# A nanobody against an archaeal PIN domain protein

The target is a PIN domain-containing protein from a Candidatus Bathyarchaeota archaeon.

Target sequence: MTICLIDTNIFLCLAFEDPGYQHCGKLLDQAFKGDFTLLLSSVQITEILTPFYRAQDHVGLEKMKKEIIKLEPKVRNVDQQIAEKAAQYRSTVKTPNGRWLALADSIILATAVLEKAKILYTIDTDFLNIKEIKIKAPEMEITDWMKQYGSPKRSDPKIC

Starting nanobody, numbered sequentially along the chain: QVKLEESGGGSVQTGGSLRLTCAASGRTFSKYDVGWFRQAPGKEREFVSGISWDGGETGYADSVKGRFTISRDNAKNTVDLQMNSLKPEDTAIYYCAAINFFLSLSKPQNYLYWGQGTQVTVSS

All structures and binding effects described here are computed, not measured.

## The CDR3 loop near the target's Glu17

The CDR3 substitution L103M is predicted to make the nanobody bind the target no differently. Leu103 packs against the target's Leu14, Glu17 and Tyr21. Methionine keeps Leu14 and Tyr21 but loses Glu17, and the binder's Gln109 loses a backbone hydrogen bond to the target's Gln22. Either flexible or branched hydrophobic side chains seem able to cover this patch. Leu103 stays.

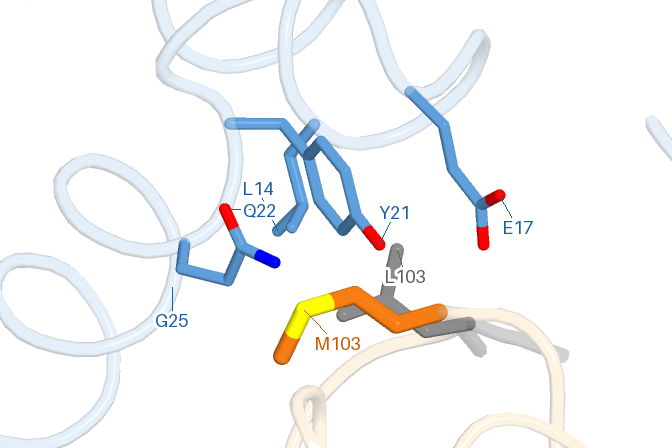
L103M beside the target's Leu14, Glu17, Tyr21, Gln22 and Gly25, with the old side chain gray, the new one orange and target residues blue. Each close-up shows one of several predicted models, with close polar atoms joined by dashes; the discussion ignores those that don't recur across predictions.

For the G56S/S104P variant, predicted affinity rises, and it becomes the running best. In CDR2, Ser56 brushes the target's Lys66, where glycine had no lasting contact. In CDR3, Pro104 only grazes the target's Glu17, giving up the backbone hydrogen bond of Ser104. The contacts do not explain the gain. Both substitutions restrict backbone freedom and may steady their loops, but neither can be credited alone.

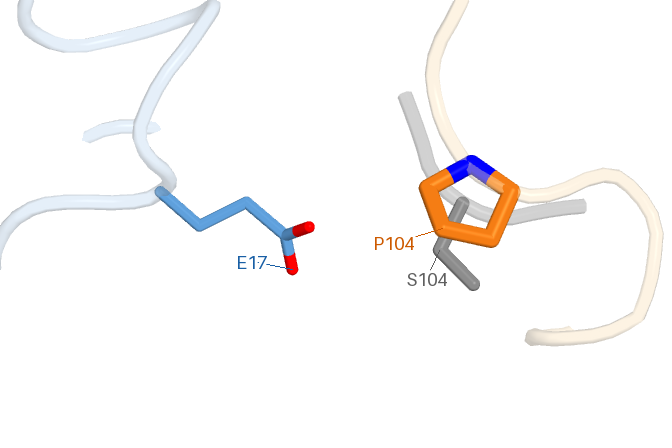
S104P beside the target's Glu17.

## CDR1 and CDR2 along the target's lysines

With K31R/D54Y, the binder is expected to grip the target less well, so the pair is dropped. Arg31 in CDR1 reproduces the lysine's contacts with the target's Phe32 and Lys70. Tyr54 in CDR2 makes only glancing contact with the target's Lys63 and Lys66, whereas Asp54 forms a salt bridge with Lys66. Losing that charge pair is the likelier cause, although the substitutions are not tested separately.

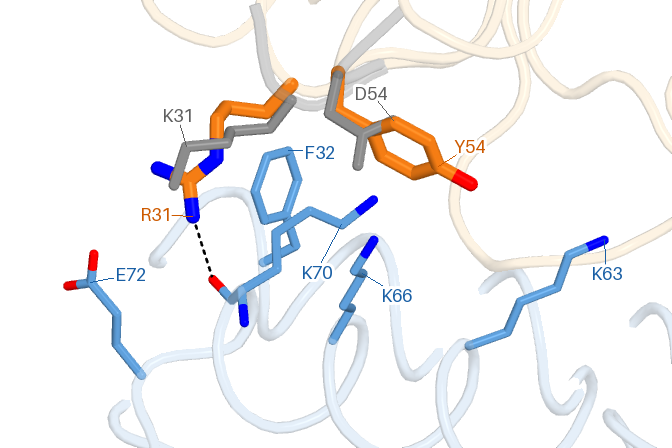
K31R/D54Y with the target's Phe32, Lys63, Lys66, Lys70 and Glu72.

With W53L, the binder is predicted to bind far less avidly. Trp53 in CDR2 lies against the target's Lys70, and with leucine the complex cannot be modelled with confidence. A broad indole ring can cradle the hydrocarbon stem of a lysine, and leucine is probably too small to do the same. Trp53 is retained.

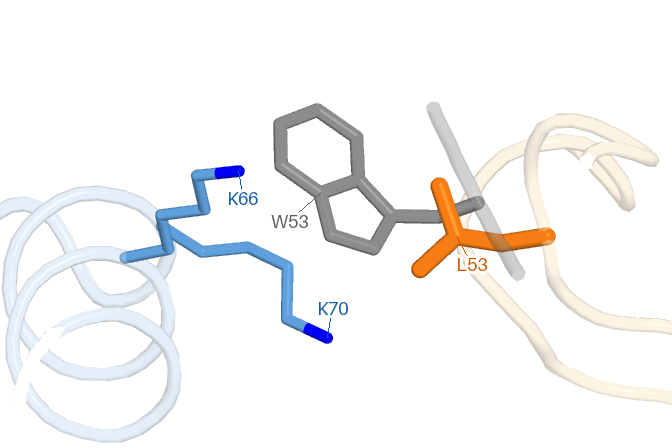
W53L with the target's Lys66 and Lys70.

## Around the target's Asp29 and Phe32

Y113R, at the end of CDR3, makes the modelled binding much weaker and is set aside. Tyr113 packs against the target's Asp29 and hydrogen bonds to it. Arginine forms a salt bridge with Asp29, but also brings positive charge close to the target's Lys33. Repulsion and the loss of the ring's packing plausibly outweigh the new ion pair.

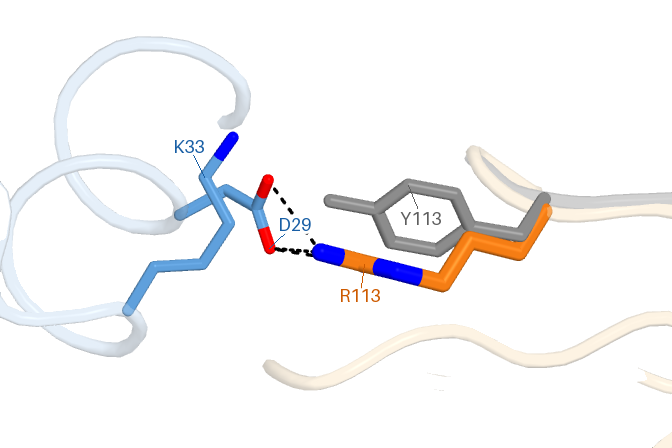
Y113R with the target's Asp29 and Lys33.

For the R27E variant, computed affinity stays about level. Arg27 in CDR1 has no persistent target contact, and glutamate only skims the target's Lys33. The target's Phe32 gains contact with the binder's Phe101 while losing Lys31 and Tyr32. Charge at this peripheral position appears to matter little, and the running best is unchanged.

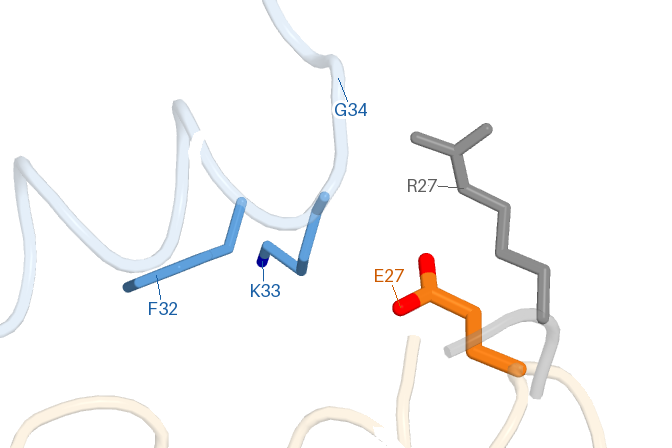
R27E near the target's Phe32, Lys33 and Gly34.

With F101H/F102M, the predicted grip is far weaker. In the running best, these CDR3 phenylalanines cover adjoining helical surfaces: Phe101 lies on the target's Leu14, Gly25, Leu28 and Asp29, and Phe102 on its Ala15, Lys63, Met64 and Glu67. In the variant, Met102 moves into roughly the place of Phe101, while His101 packs on the target's Phe32 and hydrogen bonds to Asp29 and Glu67. The new polar bonds apparently cannot replace the burial of two large rings, though each substitution's share is unknown. Both phenylalanines stay.

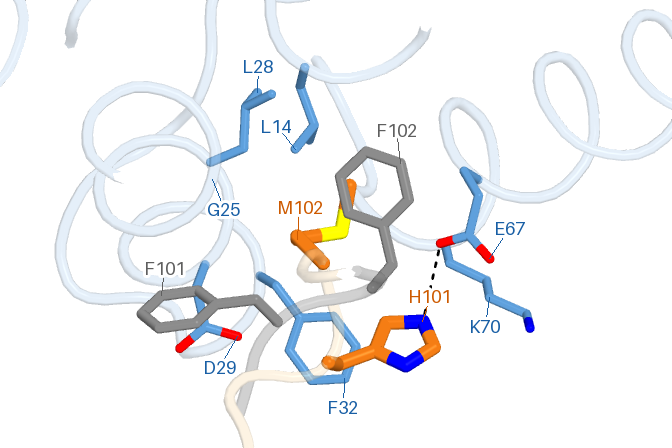
F101H/F102M, with the old binder laid onto the new pose, among the target's Leu14, Gly25, Leu28, Asp29, Phe32, Glu67 and Lys70.

## The bases of CDR3 and CDR1

With I99M, the binder is expected to bind more avidly, and this variant becomes the running best. Neither residue at this CDR3 position makes steady contact with the target. Its neighbor Asn100 gains a hydrogen bond to the target's Lys70, while Phe102 loses the target's Ala15. The effect is presumably indirect, with unbranched methionine perhaps letting the loop settle differently.

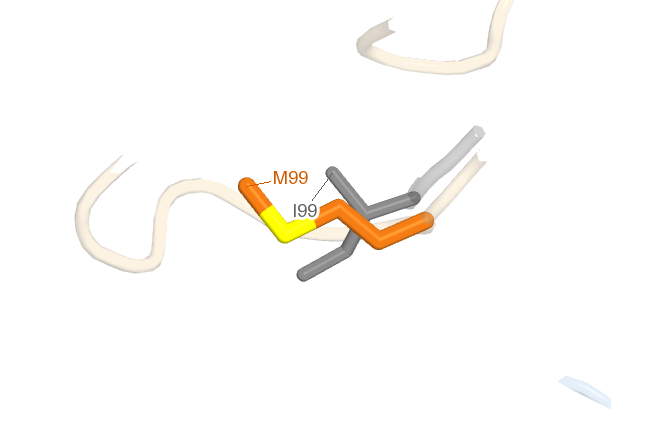
I99M, with no target residue close enough to be drawn.

Y113D makes predicted binding much weaker and is not kept. Here Tyr113 hydrogen bonds to both Asp29 and Lys33 of the target. Aspartate pairs with Lys33 but places negative charge beside Asp29, mirroring the problem with arginine. Nearby contacts also rearrange, and the binder's Tyr32 loses its hydrogen bond to Asp29. Either charge seems to attract one partner and repel the other, whereas neutral tyrosine can serve both.

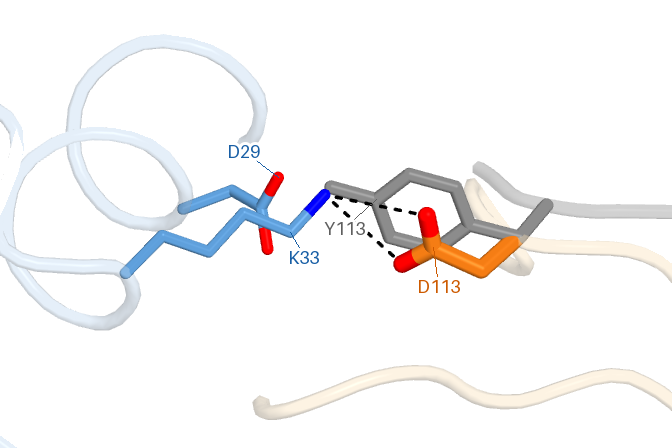
Y113D with the target's Asp29 and Lys33.

For the D33S variant, modelled affinity rises, giving a new running best. The binder's position 33, in CDR1, has no stable target contact with either side chain. The changes appear in CDR3: Phe101 gains packing on the target's Gly25 and Asp29, and Phe102 gains a backbone hydrogen bond to Glu67 while losing Met64. Removing a charge behind the binding surface may help CDR3 seat itself.

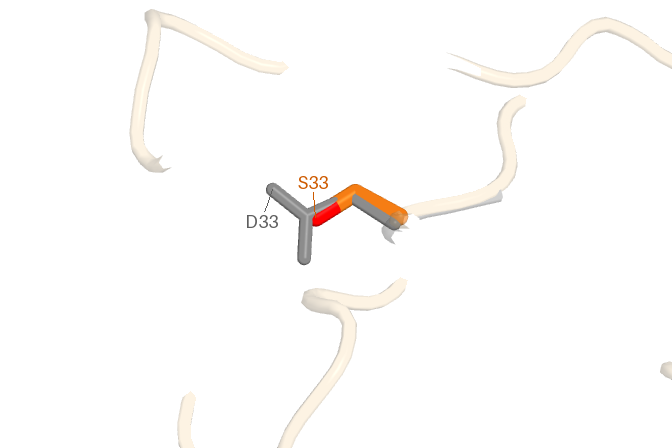
D33S, with no target residue near enough to be shown.

With N100S, the binder is predicted to grip less well, so Asn100 remains. Serine at this CDR3 position preserves the hydrogen bond to the target's Asp29, the packing on Phe32 and the backbone bond to Lys70. It loses asparagine's additional hydrogen bond to Lys70, and the binder's Tyr32 again lets go of Asp29. The longer amide, both donor and acceptor, seems better able to bridge an acid and a base.

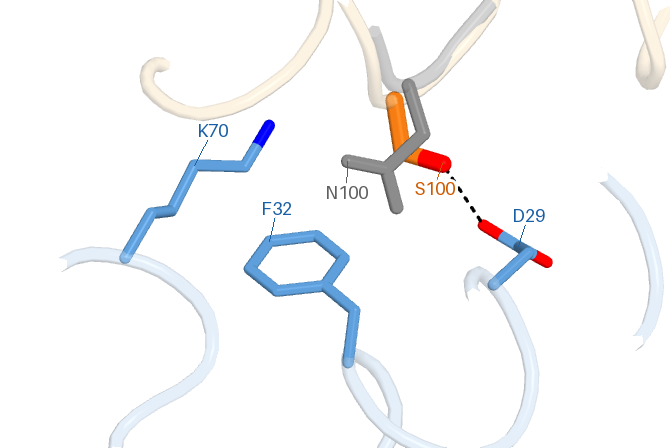
N100S with the target's Asp29, Phe32 and Lys70.

With L112P, the binder is expected to bind much less avidly. Leu112, late in CDR3, packs on the target's Lys26 and Asp29, and proline holds on to neither. Hydrogen bonds from the binder's Tyr32 to Asp29 and from Asn100 to Lys70 also vanish. Proline probably both removes a packing surface and distorts the loop. The substitution is discarded.

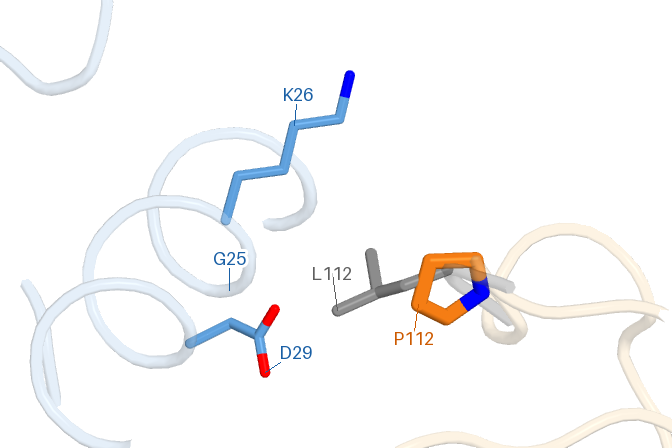
L112P with the target's Gly25, Lys26 and Asp29.

The reversion M99I makes the computed binding weaker, and Met99 is kept. Again neither side chain engages the target, but the binder's Phe101 loses contact with the target's Leu71. Comparisons in both directions now favor methionine, which supports a role in shaping CDR3.

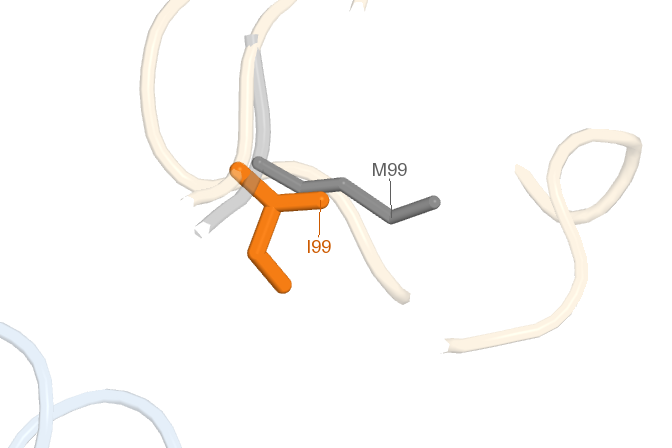
M99I, with no target residue within drawing range.

## The flanks of the interface

For the L112R/Y113R variant, predicted affinity falls sharply, and no reliable bound arrangement emerges. The original residues together cover the target's Lys26, Asp29 and Lys33, so two arginines would add positive charge beside two lysines. Y113R is already strongly unfavorable on its own in an earlier design, leaving the contribution of L112R unknown. Neither is carried forward.

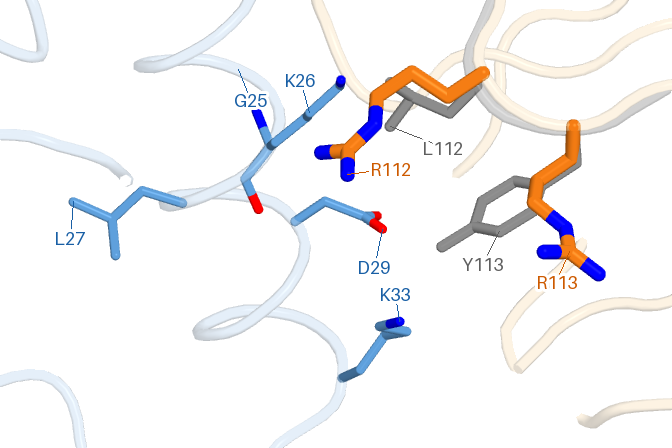
L112R/Y113R laid onto the earlier design's pose, with the target's Gly25, Lys26, Leu27, Asp29 and Lys33.

With T28I, the modelled grip is about the same. Both threonine and isoleucine at this CDR1 position pack on the target's Phe32. Their shared branched shape appears sufficient, with no evident benefit from extra hydrophobicity, and Thr28 stays.

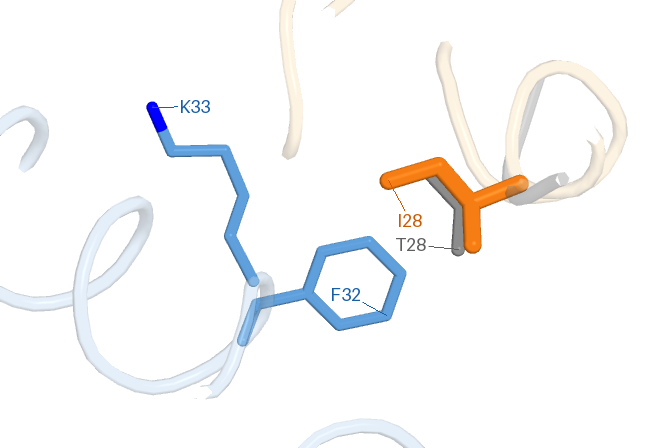
T28I with the target's Phe32 and Lys33.

With P104H/Y113R, the binder is predicted to bind far less avidly, and the running best stands. Pro104 now packs on the target's Glu17, which histidine only grazes. Arg113 again pairs with the target's Asp29 while crowding Lys33 with like charge. That substitution could account for the loss, so little can be concluded about His104.

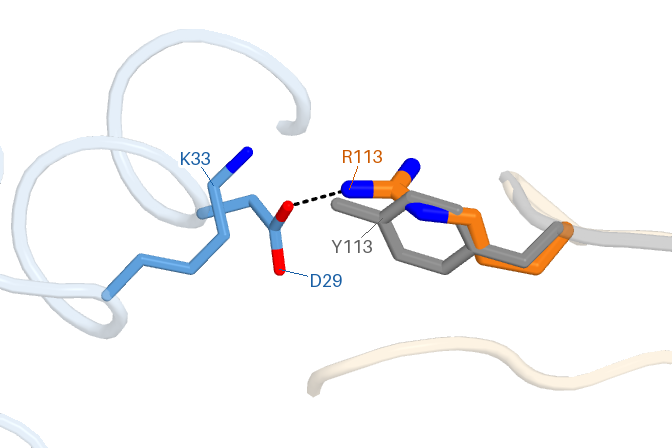
Y113R in the P104H/Y113R variant, with the target's Asp29 and Lys33.

## What the target wants from a binder

The best design overall carries D33S/G56S/I99M/S104P. It is predicted to bind far better than the starting nanobody, with a confidently modelled interface.

Final sequence: QVKLEESGGGSVQTGGSLRLTCAASGRTFSKYSVGWFRQAPGKEREFVSGISWDGSETGYADSVKGRFTISRDNAKNTVDLQMNSLKPEDTAIYYCAAMNFFLPLSKPQNYLYWGQGTQVTVSS

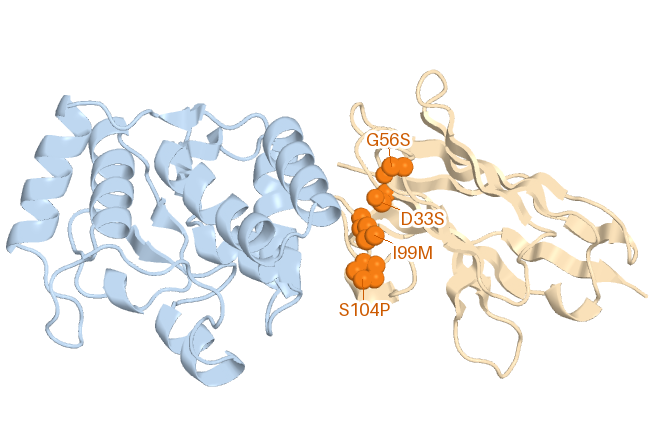
The whole final complex, with the target pale blue, the binder pale orange and side chains that differ from the start as orange spheres.

The predictions favor large aromatic side chains at the center: the binder's Phe101 over the target's Leu14, Leu28 and Leu71, Phe102 against its Lys63, Lys66 and Glu67, and Trp53 along its Lys66 and Lys70. Around the target's Asp29, they favor neutral hydrogen-bonding residues, notably Asn100 and Tyr113, with Leu112 packing alongside. The binder's Asp54, Glu57 and Lys107 form modelled salt bridges to the target's Lys66, Lys63 and Glu17, respectively, though none is tested alone.

Behind the contact surface, the predictions prefer the binder's Met99 and Ser33, and they support Ser56 and Pro104 as a pair. Binder positions 27, 28 and 103 tolerate the substitutions tried. The changes to avoid are either charge at 113, proline at 112, shrinking Trp53 or Asn100, and replacing the two CDR3 phenylalanines together.